Target, a type II toxin-antitoxin PemK/MazF family toxin from Thomasclavelia ramosa: MNIKRGEVYYINIENKTNHIQNGHRPYLIVSNNKCNEYSPTLLAVALTTKLKRLEMPTHVEINDLKVKSMALCEQIFTVSRDDICDENYMGTISNKTLHKINIALIESLGIID

Starting antibody Fv: VH: QVQLVQSGAEVKKPGESVKVSCKASGYTFNTPFMHWVRQAPGQGLEWMGWIFVPEGITQYNEKFKGRVTITADKSTSTAYMELSSLRSEDTAVYYCAREVRYSLYWGQGTTVTVSS VL: DIQMTQSPSSLSASVGDRVTITCKASQNVDDNFAWYQQKPGKAPKLLISSATTLQSGVPSRFSGSGSGTDFTLTISSLQPEDFATYFCQQDNSLPITFGQGTKVEIK

The predicted pose of the binder on its target:
């Protein structure tokens, strides 16, 4: 399966403890495509359909999917390639939106230049 | 193997409602999007709406908005379409379809006949 | 709404013939486009996804080409089981819309 940066999947991540809230959530793939091609693990940010606190610099509104969503770029996860399949695919965001995601990730990770 | 099995044929009178079920089997996860599409006799295919199964969020074709309700029950892996205020032109085969990357995989269809 | 127009609406062909069906979208749909086969009394069956990607279990005599607004389904050598109605579909924007269909009949 060829997974690309900017693709969104509905992923079931099992809850391993009562202190970590996992579950069925949309996730936006943000790892680079070289990683996406070969790595057993990928990086993703969580999405929500609850459009609250859009003013936060780590939140990016997404209008490019069938379901209106917001990316939570402060919520970065490692996801297994095994949890990603074509049946879970929700869509791909535009390059314009992905640029906003890049800015929000820089903010979230404290990258200063 | 994933199968979509729909409820049986229905005969209705104008003004009544119909509710068609679509049960997914051989499928272990919620398909994010389930669609409903209809086909009148000798006619083409007409998209009615979709449901985002995990959260129950729907969007309907404007033609059917106000008359169609799409729901899903995750515990039974079953989607439903209810069409109200039936008219003779609603006579059609109604299909549920799961979406896999831009493409539809269809149930067997449910014939709904609306006659006075 | 994006209108999908197929040509021809019907055709008659013999076993072994090359069959070409076209579909034109009223707006750009990129490659968010699919072809379906439907036999009488049956649900549509997916043949081609993303304009050109042949589905598993579909014979290699089927091929899809095009992007944007002009799409083509080709059957290189028609077989008896290929007599059916063929539909195009766009999924670039809602509502999802389909072509009116092309009926392929035995000559």
């Amino acid at each position: 399966m060829n997974i690309k940066r900017g693709e969104v999947y509905y992923i079931n991540i099992e809850n391993k403890t009562n202190h970590i809230q996992n579950g069925h959530r949309p996730y936006l793939i943000v790892s680079n495509n070289k990683c996406n091609e070969y790595s057993p693990t990928l990086l993703a940010v969580a999405l929500t359909t609850k459009l609250k606190r859009l003013e936060m610099p780590t939140h990016v509104e997404i209008n490019d999917l069938k379901v209106k969503s917001m990316a939570l770029c402060e919520q970065i996860f490692t996801v297994s390639r095994d949890d990603i399949c074509d049946e879970n695919y929700m869509g791909t965001i535009s390059n314009k939106t992905l640029h906003k995601i890049n800015i929000a990730l820089i903010e979230s990770l404290g990258i200063i230049d | 193997q994933v199968q979509l099995v729909q409820s049986g044929a229905e005969v209705k009178k104008p003004g009544e409602s119909v509710k068609v079920s679509c049960k997914a089997s051989g499928y272990t996860f919620n398909t994010p999007f389930m669609h409903w599409v209809r086909q009148a006799p000798g006619q083409g295919l007409e998209w009615m709406g979709w449901i985002f199964v995990p959260e129950g969020i729907t969007q309907y074709n404007e033609k059917f908005k106000g008359r169609v309700t799409i729901t899903a029950d995750k515990s039974t892996s079953t989607a439903y379409m209810e069409l109200s205020s039936l008219r003779s032109e609603d006579t059609a085969v109604y299909y549920c379809a799961r979406e896999v990357r831009y493409s539809l995989y269809w149930g067997q269809g449910t014939t709904v006949t609306v006659s006075s | 709404d994006i209108q999908m127009t197929q040509s021809p609406s019907s055709l008659s062909a013999s076993v072994g013939d090359r069959v070409t069906i076209t579909c034109k979208a009223s707006q750009n749909v990129d490659d968010n486009f699919a072809w379906y086969q439907q036999k009488p009394g049956k649900a549509p069956k997916l043949l081609i996804s993303s304009a050109t990607t042949l589905q598993s279990g579909v014979p290699s005599r089927f091929s899809g080409s095009g992007s944007g607004t002009d799409f083509t389904l080709t059957i290189s050598s028609l077989q008896p089981e290929d007599f059916a109605t063929y539909f195009c579909q766009q999924d670039n924007s809602l509502p999802i819309t389909f072509g009116q269909g092309t009926k392929v009949e035995i000559k």

The site spans strand residues E7, Y9, Y10, P26 and M90 and loop residues M1, T49, K66, V67 and D86 to Y89. Target residues carry no prefix, while H: and L: mark the binder's heavy and light chains, each numbered sequentially. All structures and binding outcomes here are computed, not measured.

At the start, CDR-H1 and CDR-H2 cover Y10, V67 and M90, CDR-H3 reaches E7, Y9, D86 and Y89, and H:E99 and L:D91 form salt bridges with K66. Each candidate is built from, and compared with, the best so far, called the working design.

## Candidate 1

With H:Y27K, H:E55H and H:I57L in place, predicted binding falls sharply. H:Y27 has no stable contact, but H:E55 hydrogen-bonds to T49 and H:I57 rests against it. The variant has no reliable pose, so disruption at T49 is only a possible cause.

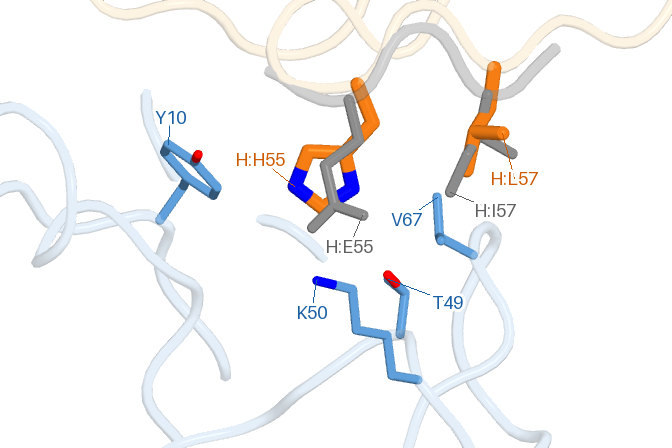
H:E55H and H:I57L near Y10, T49 and V67, with old side chains gray, new ones orange and target residues blue. Dashes in these pictures mark polar contacts in a single prediction; the discussion ignores those that don't recur across predictions.

## Candidate 2

Next come H:P54W, H:V100K and H:R101N. Predicted verdict: a much poorer binder. H:P54 touches Y10, H:V100 touches D86 and E87, and H:R101 forms salt bridges with E7 and D86. Short, neutral asparagine cannot replace those charge pairs, though the new arrangement is too uncertain to assign blame.

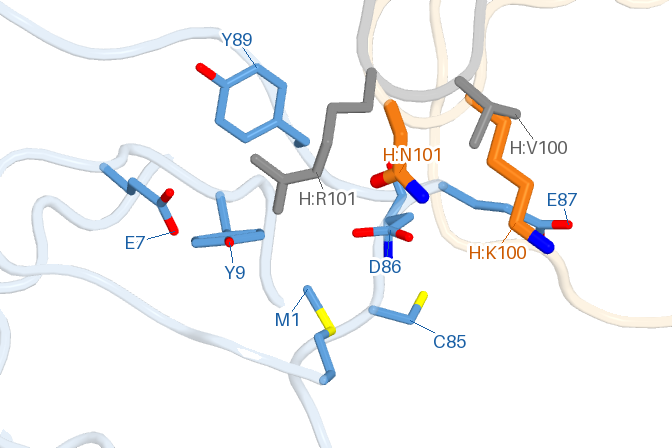
H:R101N and H:V100K, laid onto the earlier pose, near E7, D86 and E87.

## Candidate 3

Put simply, H:F33P, H:F52Y and H:R98I are predicted to make the Fv hold far less tightly. H:R98 only grazes E87, whereas both phenylalanines cover V67 and M90. Proline removes one ring and tyrosine adds a hydroxyl to the other, possibly spoiling this nonpolar contact; no dependable pose emerges.

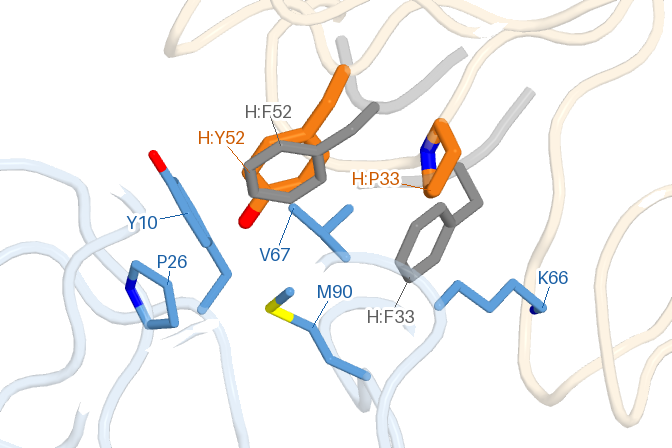
H:F52Y and H:F33P near Y10, V67 and M90.

## Candidate 4

With H:F52G and H:R101K, modelled binding drops. Glycine gives up the ring's contacts with Y10, V67 and M90, while H:F33 leaves V67 and H:E55 leaves T49. Lysine misses E7 but keeps the D86 salt bridge and Y9 hydrogen bond. The missing ring seems the likelier cost, though neither change is isolated.

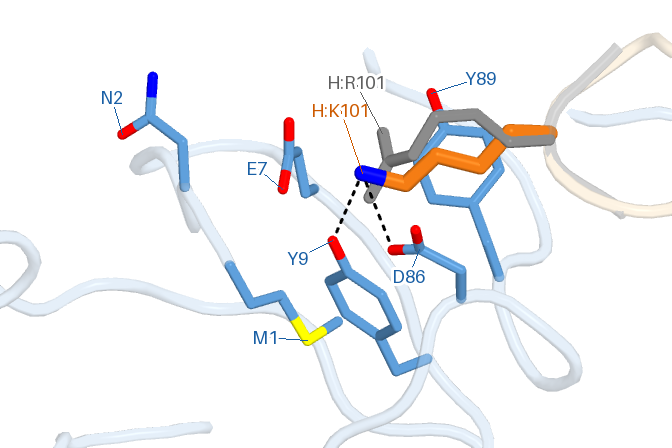
H:R101K near E7, Y9, D86 and Y89.

## Candidate 5

This variant carries H:T31S and L:L94D. Predicted verdict: an improved binder. Neither original residue holds a stable contact. In CDR-H1, serine now hydrogen-bonds to the E87 backbone, and neighbouring H:P32 shifts from N88 to Y10. In CDR-L3, aspartate brushes K66, placing a complementary charge nearby. Either could help, and both enter the working design.

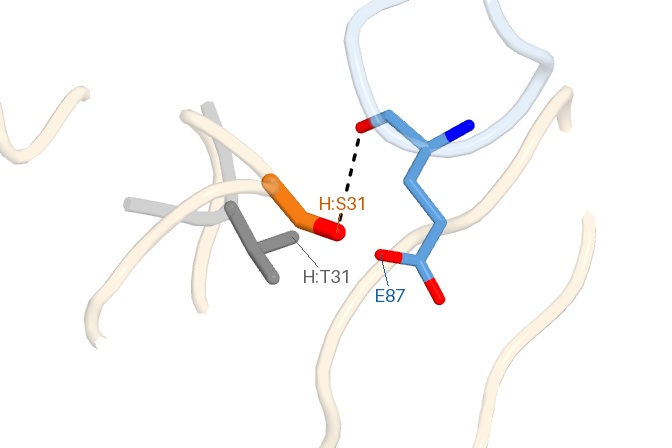
H:T31S beside E87.

## Candidate 6

H:W50Y, H:R101Y and H:Y102F are expected to loosen the grip greatly. They shrink the ring against K66 and V67, remove the charge paired with D86, and delete a hydroxyl from the residue hydrogen-bonded to Y89. Any might matter, since the complex cannot be placed with confidence.

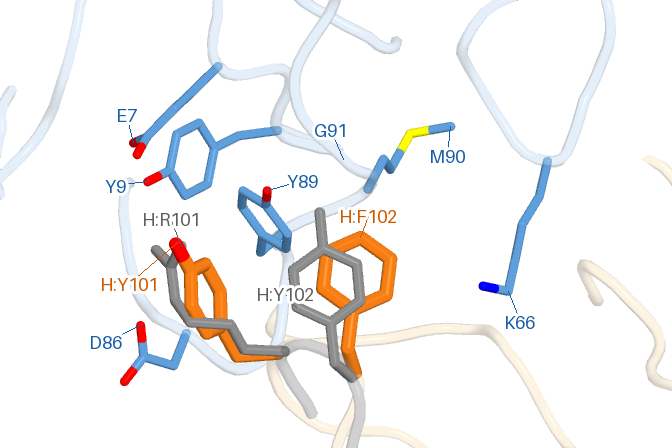
H:R101Y and H:Y102F, laid onto the earlier pose, near Y9, D86 and Y89.

## Candidate 7

With H:N30H, H:P54Y and H:R101N, computed binding falls steeply. H:N30 only skims E87 and N88. As in candidate 2, a bulky ring replaces the proline against Y10 and the arginine facing D86 becomes asparagine. The pose is again uncertain, leaving these suspects unseparated.

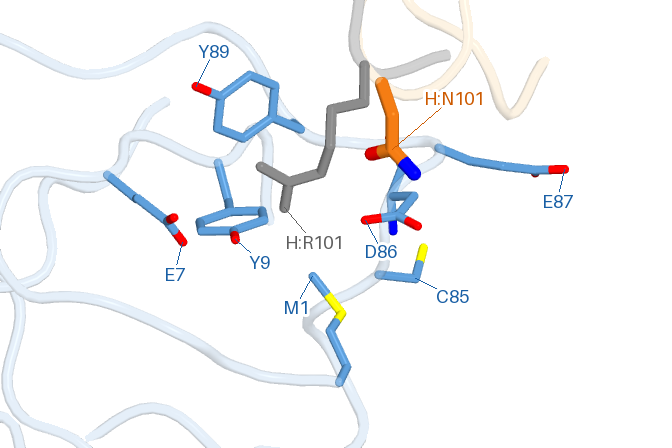
H:R101N, laid onto the earlier pose, near E7, Y9 and D86.

## Candidate 8

The changes are H:P32T, H:V53I and H:Y102H. Predicted verdict: a better binder. Histidine stays against Y89 but hydrogen-bonds to K66, where tyrosine bonded to Y89. Threonine trades Y10 and M90 for a faint touch on E87, and position 53 stays out of contact. The H:S31 hydrogen bond and H:F33's contact with M90 disappear, so contacts alone do not explain the gain. All three changes carry forward.

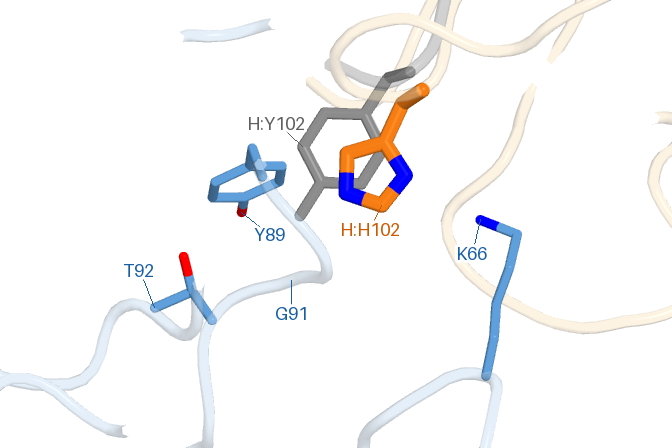
H:Y102H near K66 and Y89.

## Candidate 9

In short, H:H35E, H:F52I and H:H102F are predicted to weaken the hold severely. Position 35 in CDR-H1 only grazes K66. Isoleucine lacks the broad face that covers Y10, V67 and M90, and phenylalanine cannot hydrogen-bond to K66 as histidine does. Without a trustworthy pose, these remain possible explanations.

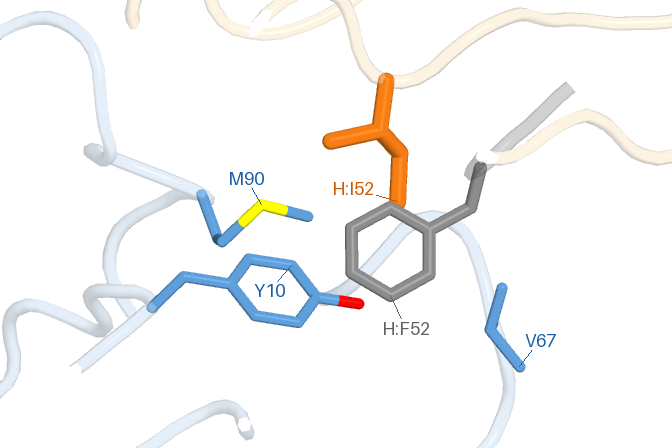
H:F52I near Y10, V67 and M90.

## Candidate 10

With H:F33Y and H:R101F, predicted binding declines sharply. Tyrosine keeps K66 and V67 and adds contact with M90, including a backbone hydrogen bond. Phenylalanine lies against M1, Y9, D86 and Y89, but forfeits the E7 and D86 salt bridges and the Y9 hydrogen bond. This suggests that filling the acidic pocket cannot substitute for pairing its charges.

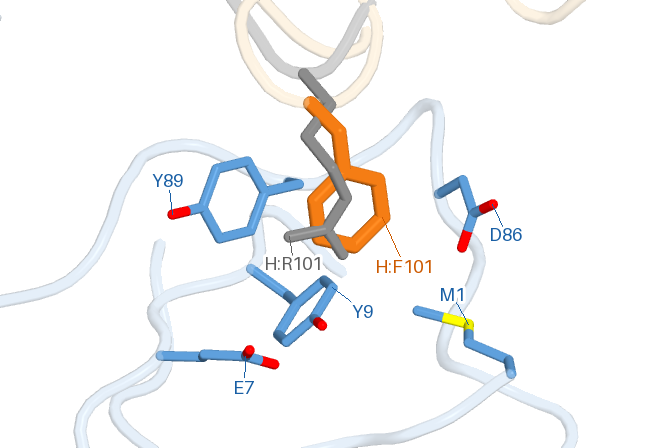
H:R101F near M1, E7, Y9, D86 and Y89.

## Candidate 11

Here the changes are H:H35F and H:P54K. Predicted verdict: a badly impaired binder. Phenylalanine presses more firmly on K66, lysine retains the Y10 contact, and H:S31 gains contacts with Y10 and N88. However, H:E99 loses its K66 salt bridge and H:E55 its T49 hydrogen bond. Crowding at K66 or losing proline's rigidity may be responsible.

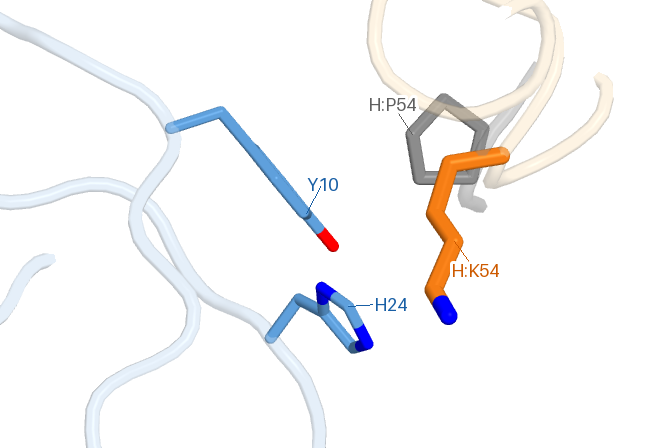
H:P54K near Y10 and H24.

## Candidate 12

Put simply, H:W50Q, H:E55W and L:D91E should, by prediction, make the Fv stick far less tightly. They remove the ring against K66 and V67, put bulk where glutamate bonds to T49, and lengthen an acid already paired with K66. No convincing pose remains to distinguish their effects.

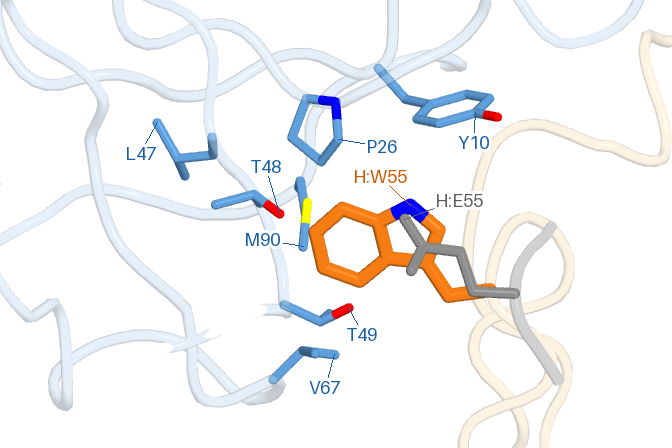
H:E55W near T49, Y10 and V67.

## Candidate 13

With H:P54F, H:E99T and H:R101Y, modelled binding plunges. A large ring replaces the proline at Y10, and the residues that form salt bridges to K66, E7 and D86 become neutral. Lost charge pairing is a plausible cause, but the pose is unresolved.

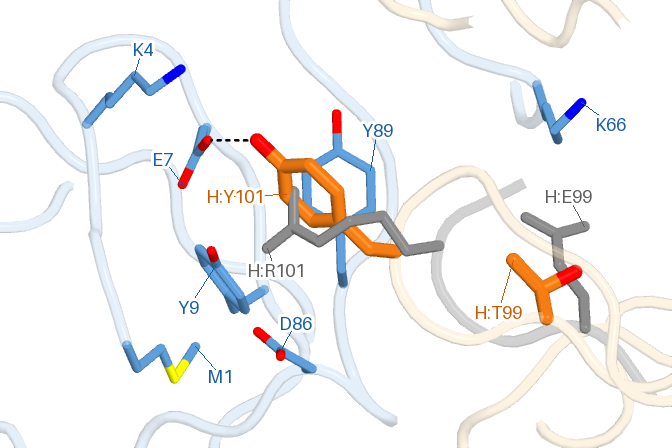
H:R101Y and H:E99T near E7, K66 and D86.

## Candidate 14

This candidate combines H:F33M, H:H35Y and H:R101I. Predicted verdict: a far weaker binder. Flexible methionine replaces the ring on K66 and V67, position 35 grows beside K66, and isoleucine offers E7 and D86 no polar partner. Where this variant would sit is unclear, so the cause is too.

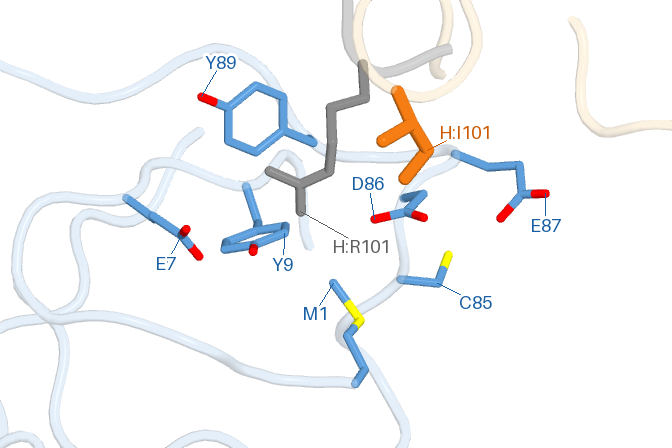
H:R101I, laid onto the earlier pose, near E7, Y9 and D86.

## Candidate 15

H:F52W, H:E99Q and H:S103A are expected to make the Fv hold more tightly. Tryptophan keeps Y10, V67 and M90 and extends to P26, plausibly burying more nonpolar surface. Glutamine surrenders the K66 salt bridge, but L:D94 now forms one, and H:H102 gains a hydrogen bond to Y89. Position 103 has no stable contact before or after. All three join the working design.

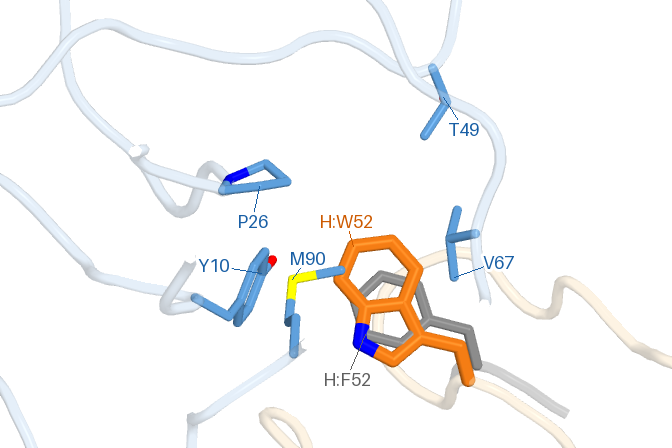
H:F52W near Y10, P26, V67 and M90.

## Candidate 16

With H:H35A, H:W52V and H:Q99H, computed binding falls a long way. Alanine loses a faint K66 contact, while position 99 keeps its own. Valine retains Y10 and V67 but misses P26 and M90. H:F33 and H:W50 also leave V67, and H:E55 loses its T49 hydrogen bond, suggesting that a large residue at 52 helps seat its neighbours.

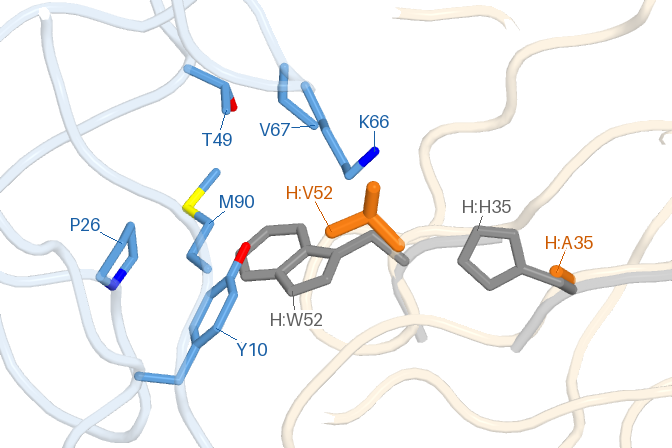
H:W52V and H:H35A near P26, K66, V67 and M90.

## Candidate 17

H:W52F, H:Q99E and L:D94L restore starting residues. Predicted verdict: an impaired binder. Phenylalanine loses P26, the K66 salt bridge passes from L:D94 back to H:E99, and H:H102 bonds to K66 instead of Y89. This supports the three displaced residues as a group, without singling one out.

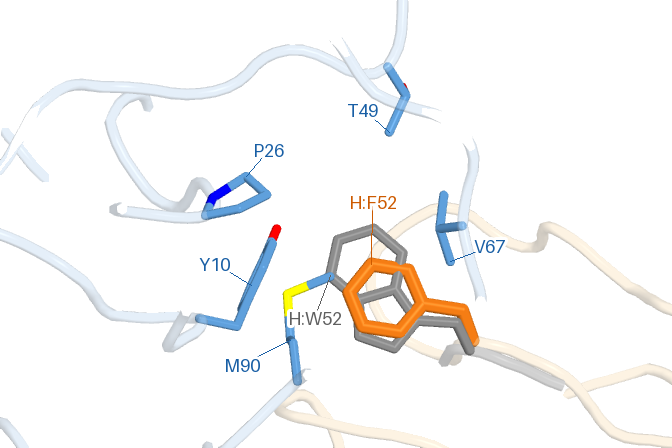
H:W52F near Y10, P26, V67 and M90.

## What the predictions favor

The best design overall is candidate 15: VH: QVQLVQSGAEVKKPGESVKVSCKASGYTFNSTFMHWVRQAPGQGLEWMGWIWIPEGITQYNEKFKGRVTITADKSTSTAYMELSSLRSEDTAVYYCARQVRHALYWGQGTTVTVSS VL: DIQMTQSPSSLSASVGDRVTITCKASQNVDDNFAWYQQKPGKAPKLLISSATTLQSGVPSRFSGSGSGTDFTLTISSLQPEDFATYFCQQDNSDPITFGQGTKVEIK

It carries H:T31S, H:P32T, H:F52W, H:V53I, H:E99Q, H:Y102H, H:S103A and L:L94D. Its modelled interface is confident, and its predicted binding is far better than the start's.

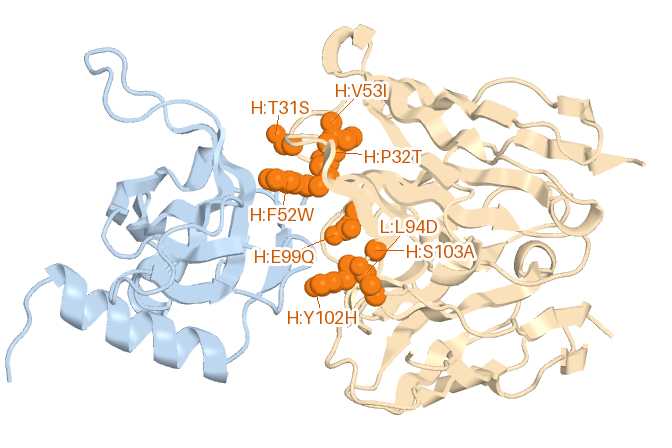
The final complex, target pale blue and binder pale orange, with side chains that differ from the start as orange spheres.

Because changes always come in groups, each preference is an inference. The predictions favor a broad aromatic at position 52 of the heavy chain, with H:W52 spanning Y10, P26, V67 and M90, supported by H:F33 and H:W50 against K66 and V67. They favor keeping H:R101, which pairs with E7 and D86 and hydrogen-bonds to Y9; every candidate replacing it fares worse, including the one with lysine.

K66 appears to want acidic partners, supplied by L:D91 and L:D94, with H:E99 dispensable in that setting. At the edges, the favored design keeps compact H:P54 on Y10, H:E55 and H:I57 on T49, H:R98 paired with E87, and a ring capable of hydrogen bonding, H:H102, against Y89.

The predictions argue against small or aliphatic replacements for H:W52, neutral ones for H:R101, and added bulk at H:H35, H:P54 or H:E55. Extra surface contact seems a poor trade when it costs the established salt bridges and hydrogen bonds with nothing to take over their role.